Design review of a minibinder against a bacterial TIGR02450 family Trp-rich protein

A tryptophan on one of the target's strands offers a binder both its indole ring and its open backbone. Around it, this bacterial TIGR02450 family Trp-rich protein presents more aromatic side chains, bordered by lysines and polar loops.

Target sequence: MAKKKQKFPYLVGSKWTAQQKVDGWRHFVVVNRKNEGKWLFAEMVAACDPNVRFWLNAKLLKDRSQWQAGWQSLKDLAELNELATGEY

Starting binder, 63 residues: NESEAERKMREVKELIEKLKAQGNFEKAKMVEEQFRGLGPDKNAVSEKSLDIMLEIVRDYLRQ

The two are predicted to dock like this:
Amino acid sequence: MAKKKQKFPYLVGSKWTAQQKVDGWRHFVVVNRKNEGKWLFAEMVAACDPNVRFWLNAKLLKDRSQWQAGWQSLKDLAELNELATGEY
Amino acid sequence: NESEAERKMREVKELIEKLKAQGNFEKAKMVEEQFRGLGPDKNAVSEKSLDIMLEIVRDYLRQ
């Protein structure tokens, strides 16, 4: 039924790679989450610089053209993007 | 000529200004923060992400 809260299990602690650098970095970890109305936001923090941080809507994390799960090398990121061909 | 993604990006920015005009600076700042996650190259920004951005900001304007 539609009474369940929107779920994103294991969001806090998850690791992500930005397809384009964000403030100079590609590797981020989610350190916090918050609900605001119907929206879920993740607090993203750069792996190597704790001063680089921002809130990102969890739906945006699911767009693989913008974010890839895990901390990926540039080589692996390129390979994953090739598997996701079919841009419109 | 303006691509569909460029048009959507402009619309998100316009709607952010409407939030500010309503005095809703906290929500406007949150939407602006979402842009950071899209990266600097406007030609690489997906329409899917911009549609999500529009959904968020339109929802905020209705509140």

The binder meets this surface with helix 2, helix 3 and the loop between them. All structures and binding effects here are computed and would need confirming by experiment. Each candidate is made from the incumbent, the best design so far, and compared with it. Residues belong to the binder unless marked as the target's.

1. M30H/E33M alters helix 2, where M30 rests on target F41 and W55, and E33 lies against target F54 and W55, hydrogen bonding to the latter's backbone. If you make these edits, predicted binding goes down. H30 keeps the same neighbours, but M33 retains only target F54. Methionine cannot replace the hydrogen bond, which may explain part of the loss.

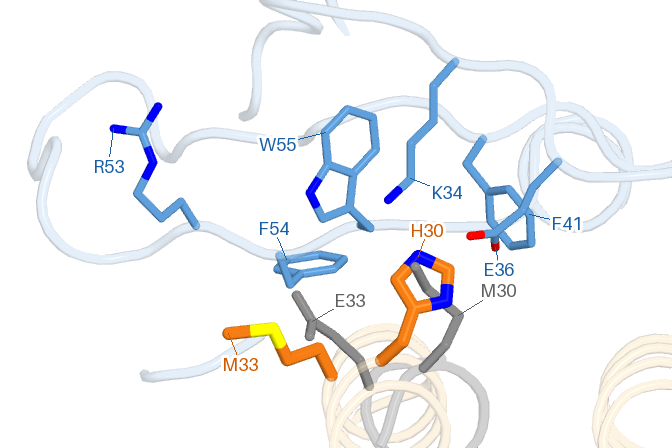
M30H/E33M beside target F41, F54 and W55, with old side chains gray, new ones orange and target residues blue. Only one of the repeated predictions is pictured each time, with dashes for its possible hydrogen bonds; the text goes by what most predictions agree on, which may be fewer bonds.

2. Q34F/A44F/D59S spans the interface. Q34 hydrogen bonds to the backbone of target W55 and N57, A44 touches target Q20, and D59 hydrogen bonds to target W39. The modelled affinity trails the incumbent's by a wide margin. Both phenylalanines find contacts, but F34 lacks the bonds to the strand and S59 hardly reaches target W39. Added bulk seems a poor substitute for these polar contacts.

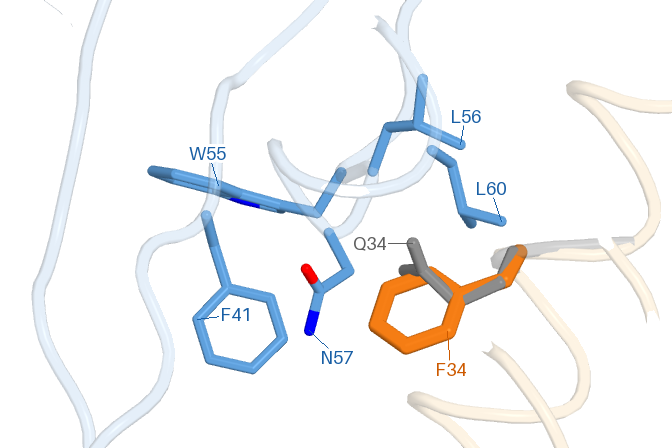
Q34F among target F41, W55, L56, N57 and L60.

3. E33S/I52Y replaces the glutamate on target F54 and W55 and a helix 3 isoleucine on target K59 and L60. The pair weakens predicted binding. Y52 keeps its partners, and S33 still bonds to the backbone of target W55 but loses target F54. Side-chain length may therefore matter at position 33, alongside hydrogen bonding.

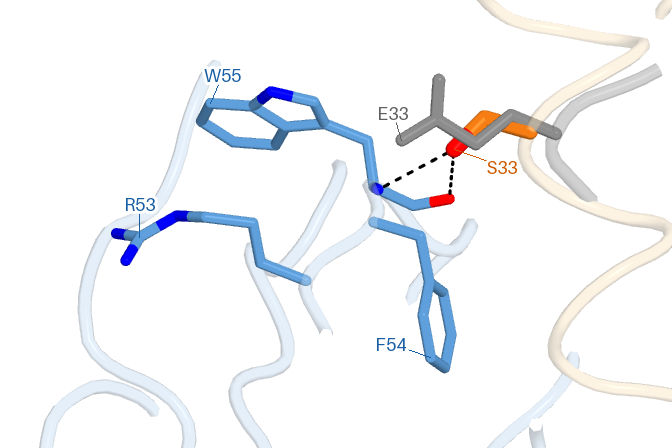
E33S beside target R53, F54 and W55.

4. A44F/E55R changes the loop alanine on target Q20 and a helix 3 glutamate that leans on target W39 and forms a salt bridge with target K59. Computed binding is much weaker. No reliable pose emerges, though placing arginine beside that lysine plausibly turns attraction into repulsion.

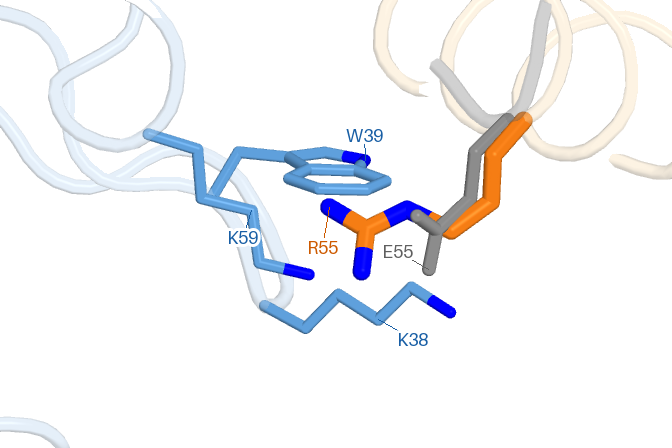
E55R laid onto the incumbent's pose, near target K38, W39 and K59.

5. D41S/E55R combines the same charge reversal with an edit to D41, whose backbone bonds to target Q20. With these edits, predicted binding falls steeply. Again the binder cannot be placed with confidence. Suspicion falls on the shared E55R, although it is never tested alone.

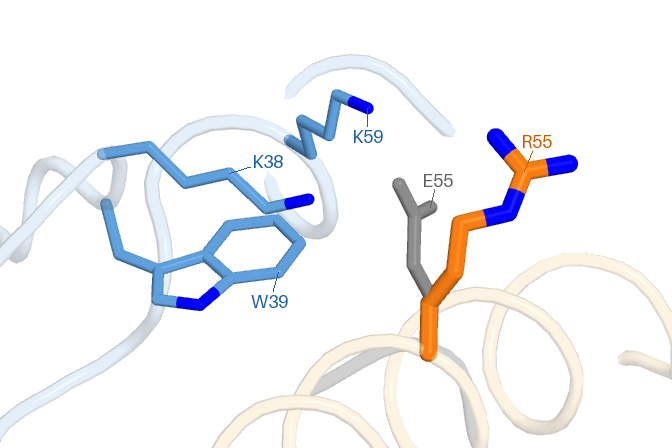
E55R overlaid on the incumbent's pose beside target K38, W39 and K59.

6. A44M/I56T lengthens the residue on target Q20 and puts a hydroxyl where I56 touches target W39 and N57. The expected affinity about equals the incumbent's, and the edits are not kept. M44 preserves the alanine's contacts, while T56 stays on target W39 and hydrogen bonds to target N57. Both positions appear to allow some variation.

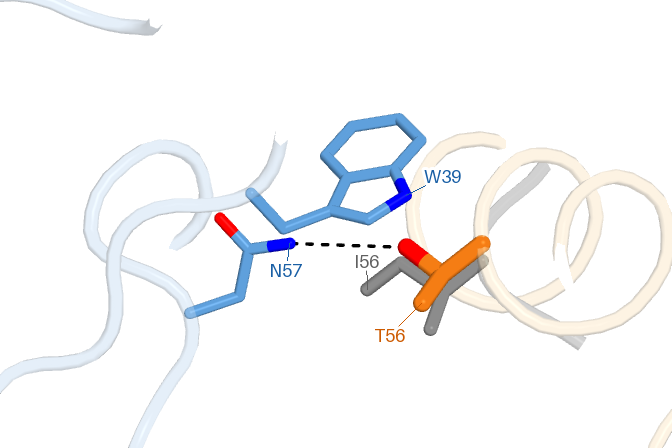
I56T beside target W39 and N57.

7. R36L/V45I/D59S removes a helix 2 arginine that pairs with target D23, bonds to the backbone of target R53 and touches target F54. It also changes V45, at the fringe of the interface, and D59, on target W39. The combination greatly weakens predicted binding. The pose is uncertain, but leucine cannot supply the arginine's polar bonds, a likely cost.

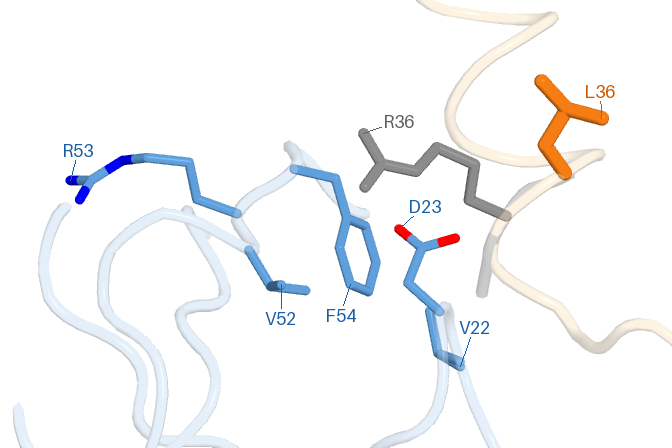
R36L laid onto the incumbent's pose, near target D23, R53 and F54.

8. K27I/D59E replaces the lysine paired with target E36 and lengthens the aspartate on target W39. Modelled binding is far weaker. I27 makes no lasting contact, while E59 keeps the hydrogen bond and lies against target K38. The lost salt bridge may contribute, but the contacts do not readily explain so large a drop.

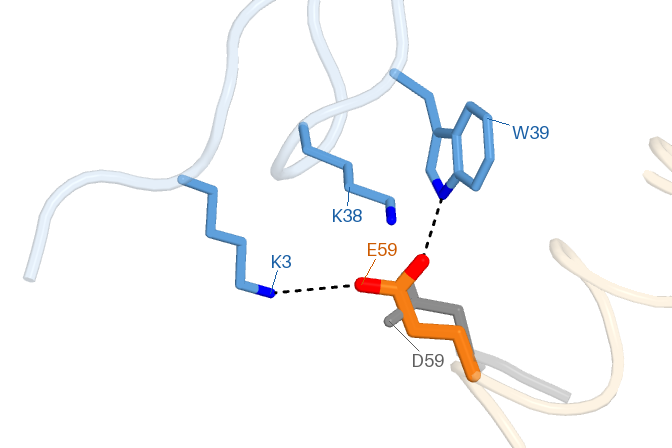
D59E near target K3, K38 and W39.

9. V45I/M53R changes residues that only graze the target, V45 at target Q20 and Q66, and M53 at target L60. If you make this pair, computed binding goes down. I45 has no stable partner, while R53 rests on target L60 and bonds to target Q66. Helix 2, however, loses hydrogen bonds to target R53 and W67, so the arginine may fit at its neighbours' expense.

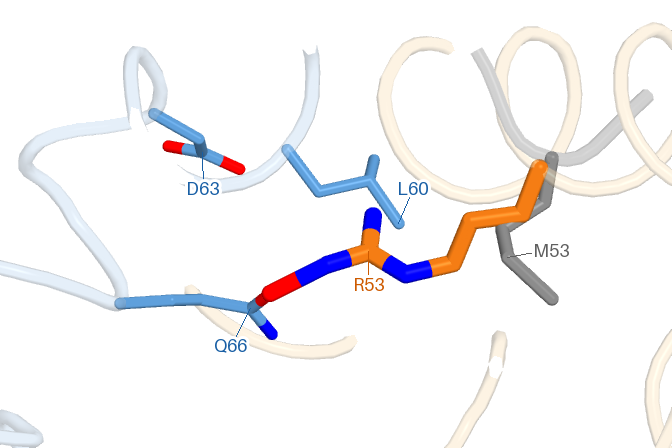
M53R beside target L60, D63 and Q66.

10. Q34S/I56L shortens the glutamine bonded to the backbone of target W55 and N57, and reshapes the side chain on target W39 and N57. The predicted affinity far exceeds the incumbent's, and both edits carry forward. S34 keeps those bonds and adds a backbone-to-backbone hydrogen bond with target W55, while binder L56 spans target W39 and F41. Serine probably lets helix 2 approach the strand more closely, and leucine may fit the aromatics better, but their contributions cannot be separated.

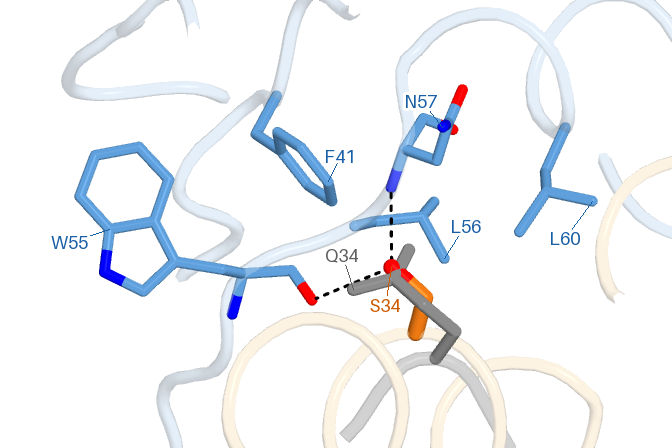
Q34S among target F41, W55, L56, N57 and L60.

11. S34F/A44F/Y60L replaces that serine, the alanine on target Q20, and a tyrosine lying on target E36 and W39. These edits sharply weaken modelled binding. F34 touches only target L60, F44 merely brushes the target, and binder L60 has no lasting contact. As in candidate 2, a ring at position 34 forfeits the bonds to the strand, a probable contributor.

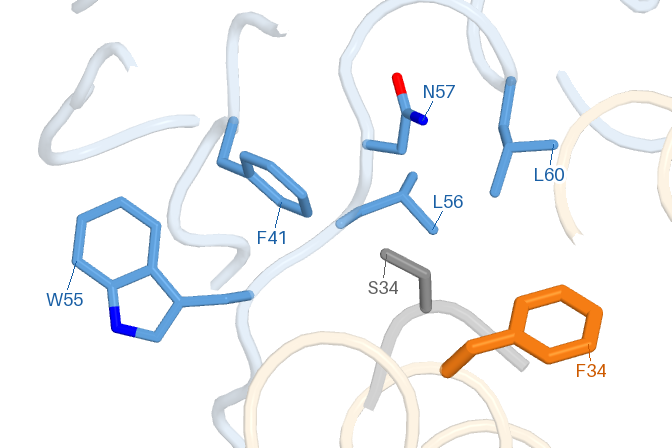
S34F with target F41, W55, L56, N57 and L60.

12. D41S/E55R/L56V alters the loop residue bonded to target Q20, the glutamate paired with target K59, and the leucine on target W39 and F41. Binding is predicted to be much weaker. The binder adopts a different pose, with R55 at target Q20 and V56 on target L60 and Q66. This suggests that the original helix 3 contacts help set its orientation.

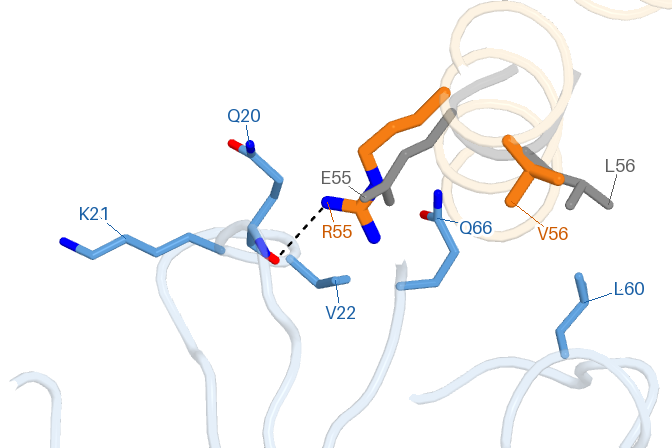
E55R/L56V near target Q20, L60 and Q66, with the old binder laid onto the new pose.

13. E33L/R36V puts hydrophobic side chains where E33 bonds to the backbone of target W55 and R36 pairs with target D23. Make these edits and expected binding drops a long way. Both new residues scarcely reach the target, and S34 loses a hydrogen bond to target W55. Despite the nearby aromatics, this edge seems to prefer long polar side chains.

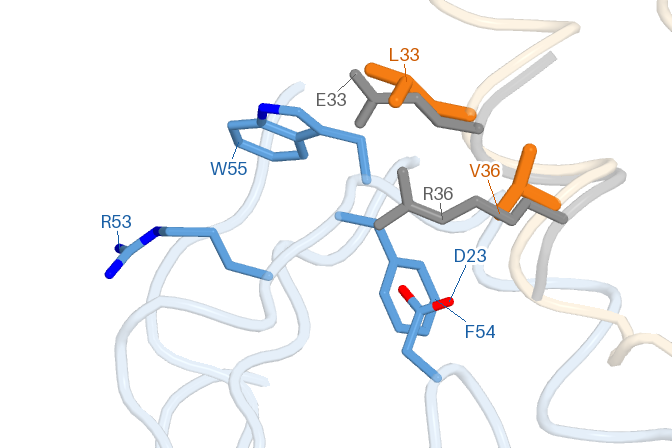
E33L/R36V near target D23, R53, F54 and W55.

14. D41T/M53Q/E55N changes residues that contact target Q20, L60 and K59, respectively. The computed affinity falls far short of the incumbent's. There is no dependable pose to interpret. Simply neutralising position 55 may be costly, though the other edits could also be responsible.

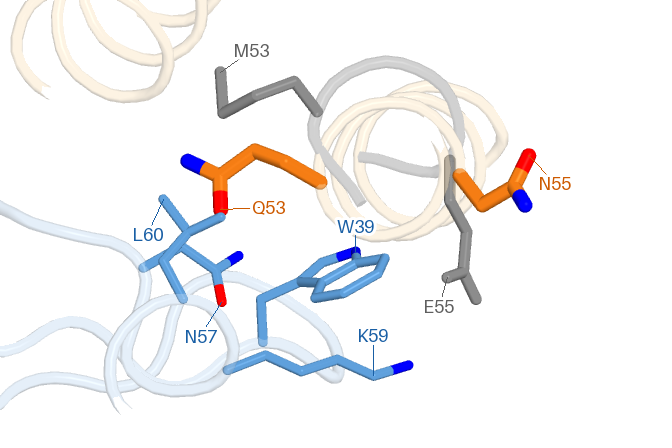
M53Q/E55N laid onto the incumbent's pose, near target W39, N57, K59 and L60.

15. R36N/V45Q/S46N replaces the arginine paired with target D23, the peripheral V45, and a loop serine bonded to target D63. Together they greatly weaken predicted binding. N36 and N46 hold no persistent contacts, Q45 meets target W55, and L38 and P40 let go of target Q20. The loop appears displaced, perhaps because its polar anchors are gone.

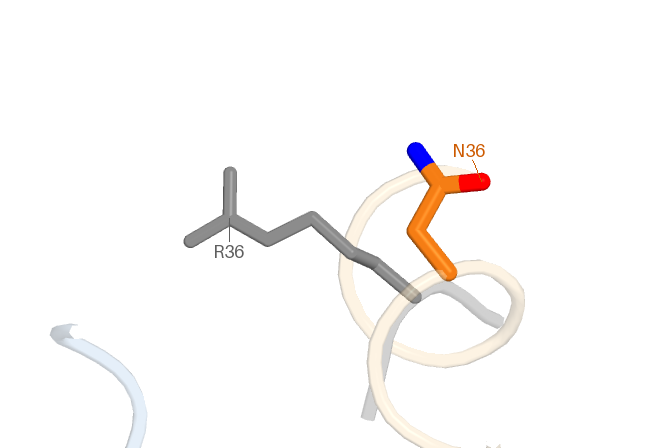
R36N with the old binder laid onto the new pose and no target residue close enough to draw.

16. M9V/M30F/A44L changes M9 in helix 1, off the interface, M30 on target K34, F41 and W55, and A44 on target Q20. Modelled binding is stronger, and this candidate becomes the incumbent. F30 and L44 keep their predecessors' partners, V9 remains out of contact, and Y60 gains target F41. A phenyl ring plausibly suits the aromatic patch, but no edit is isolated.

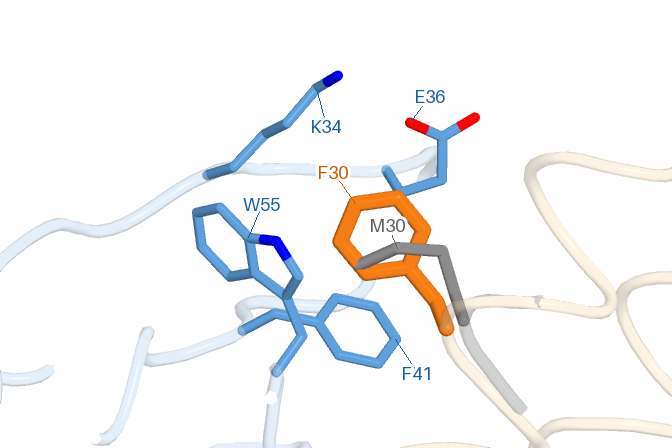
M30F among target K34, E36, F41 and W55.

17. E33F/G39F/E55M replaces the glutamates bonded to target W55 and K59, plus a loop glycine that skims target Q20, K21 and V22. If you make these edits, predicted binding goes down sharply. F33 and M55 still touch target W55 and W39, respectively, but lose their polar bonds. F39 finds no partner, and the backbone bonds from L38 and D41 to target Q20 vanish, possibly because the turn needs glycine.

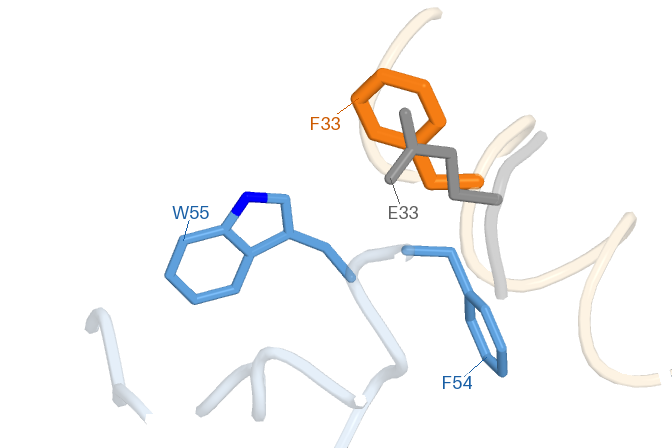
E33F beside target F54 and W55.

18. S34V/S49F/I52F enlarges the serine against the target's W55 strand, the serine bonded to target D63, and the isoleucine on target K59 and L60. The expected affinity lies far below the incumbent's. No trustworthy pose results, so crowding and lost hydroxyl bonds remain only plausible explanations.

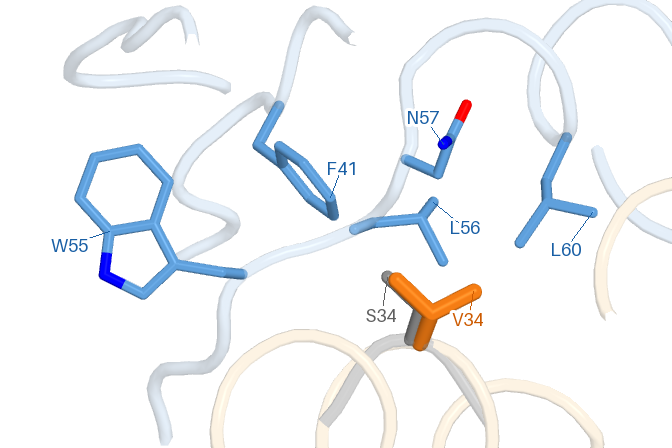
S34V laid onto the incumbent's pose, among target F41, W55, L56, N57 and L60.

The best design overall is candidate 16, which carries M9V/M30F/Q34S/A44L/I56L. It is predicted to bind far better than the start, and its interface is modelled with confidence.

Final sequence: NESEAERKVREVKELIEKLKAQGNFEKAKFVEESFRGLGPDKNLVSEKSLDIMLELVRDYLRQ

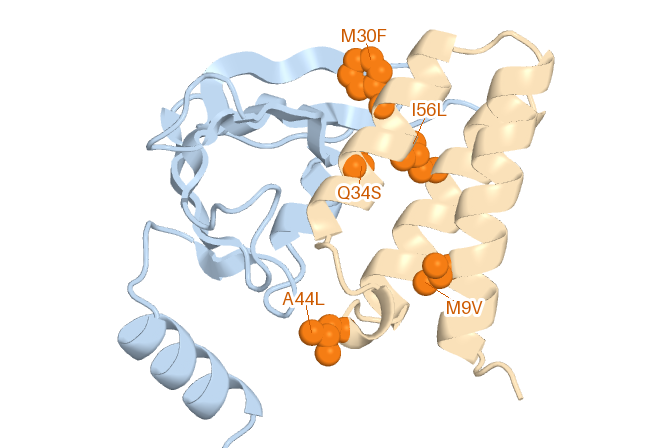
The final complex, with the target pale blue, the binder pale orange and side chains that differ from the start as orange spheres.

The predictions favor a binder that hydrogen bonds to the backbone of target W55 and N57 while covering the neighbouring aromatics. On helix 2, that means a small serine at position 34, glutamate at 33 and phenylalanine at 30. On helix 3, L56 and Y60 cover target W39 and F41, D59 bonds to target W39, and I52 rests on target K59 and L60. Around this core, the favored designs pair R36 with target D23 and E55 with target K59, keep S46 and S49 on target D63, and hold the loop against target Q20, where position 44 accepts alanine, methionine or leucine.

The predictions argue against aromatic or branched side chains at position 34, against giving up the charged residues at 33, 36 and 55, and against replacing D59. Phenylalanine in the loop appears only in candidates with much weaker predicted binding. Every candidate combines several edits, so these preferences are inferences, firmest where a pattern recurs, as at positions 33, 34, 36 and 55.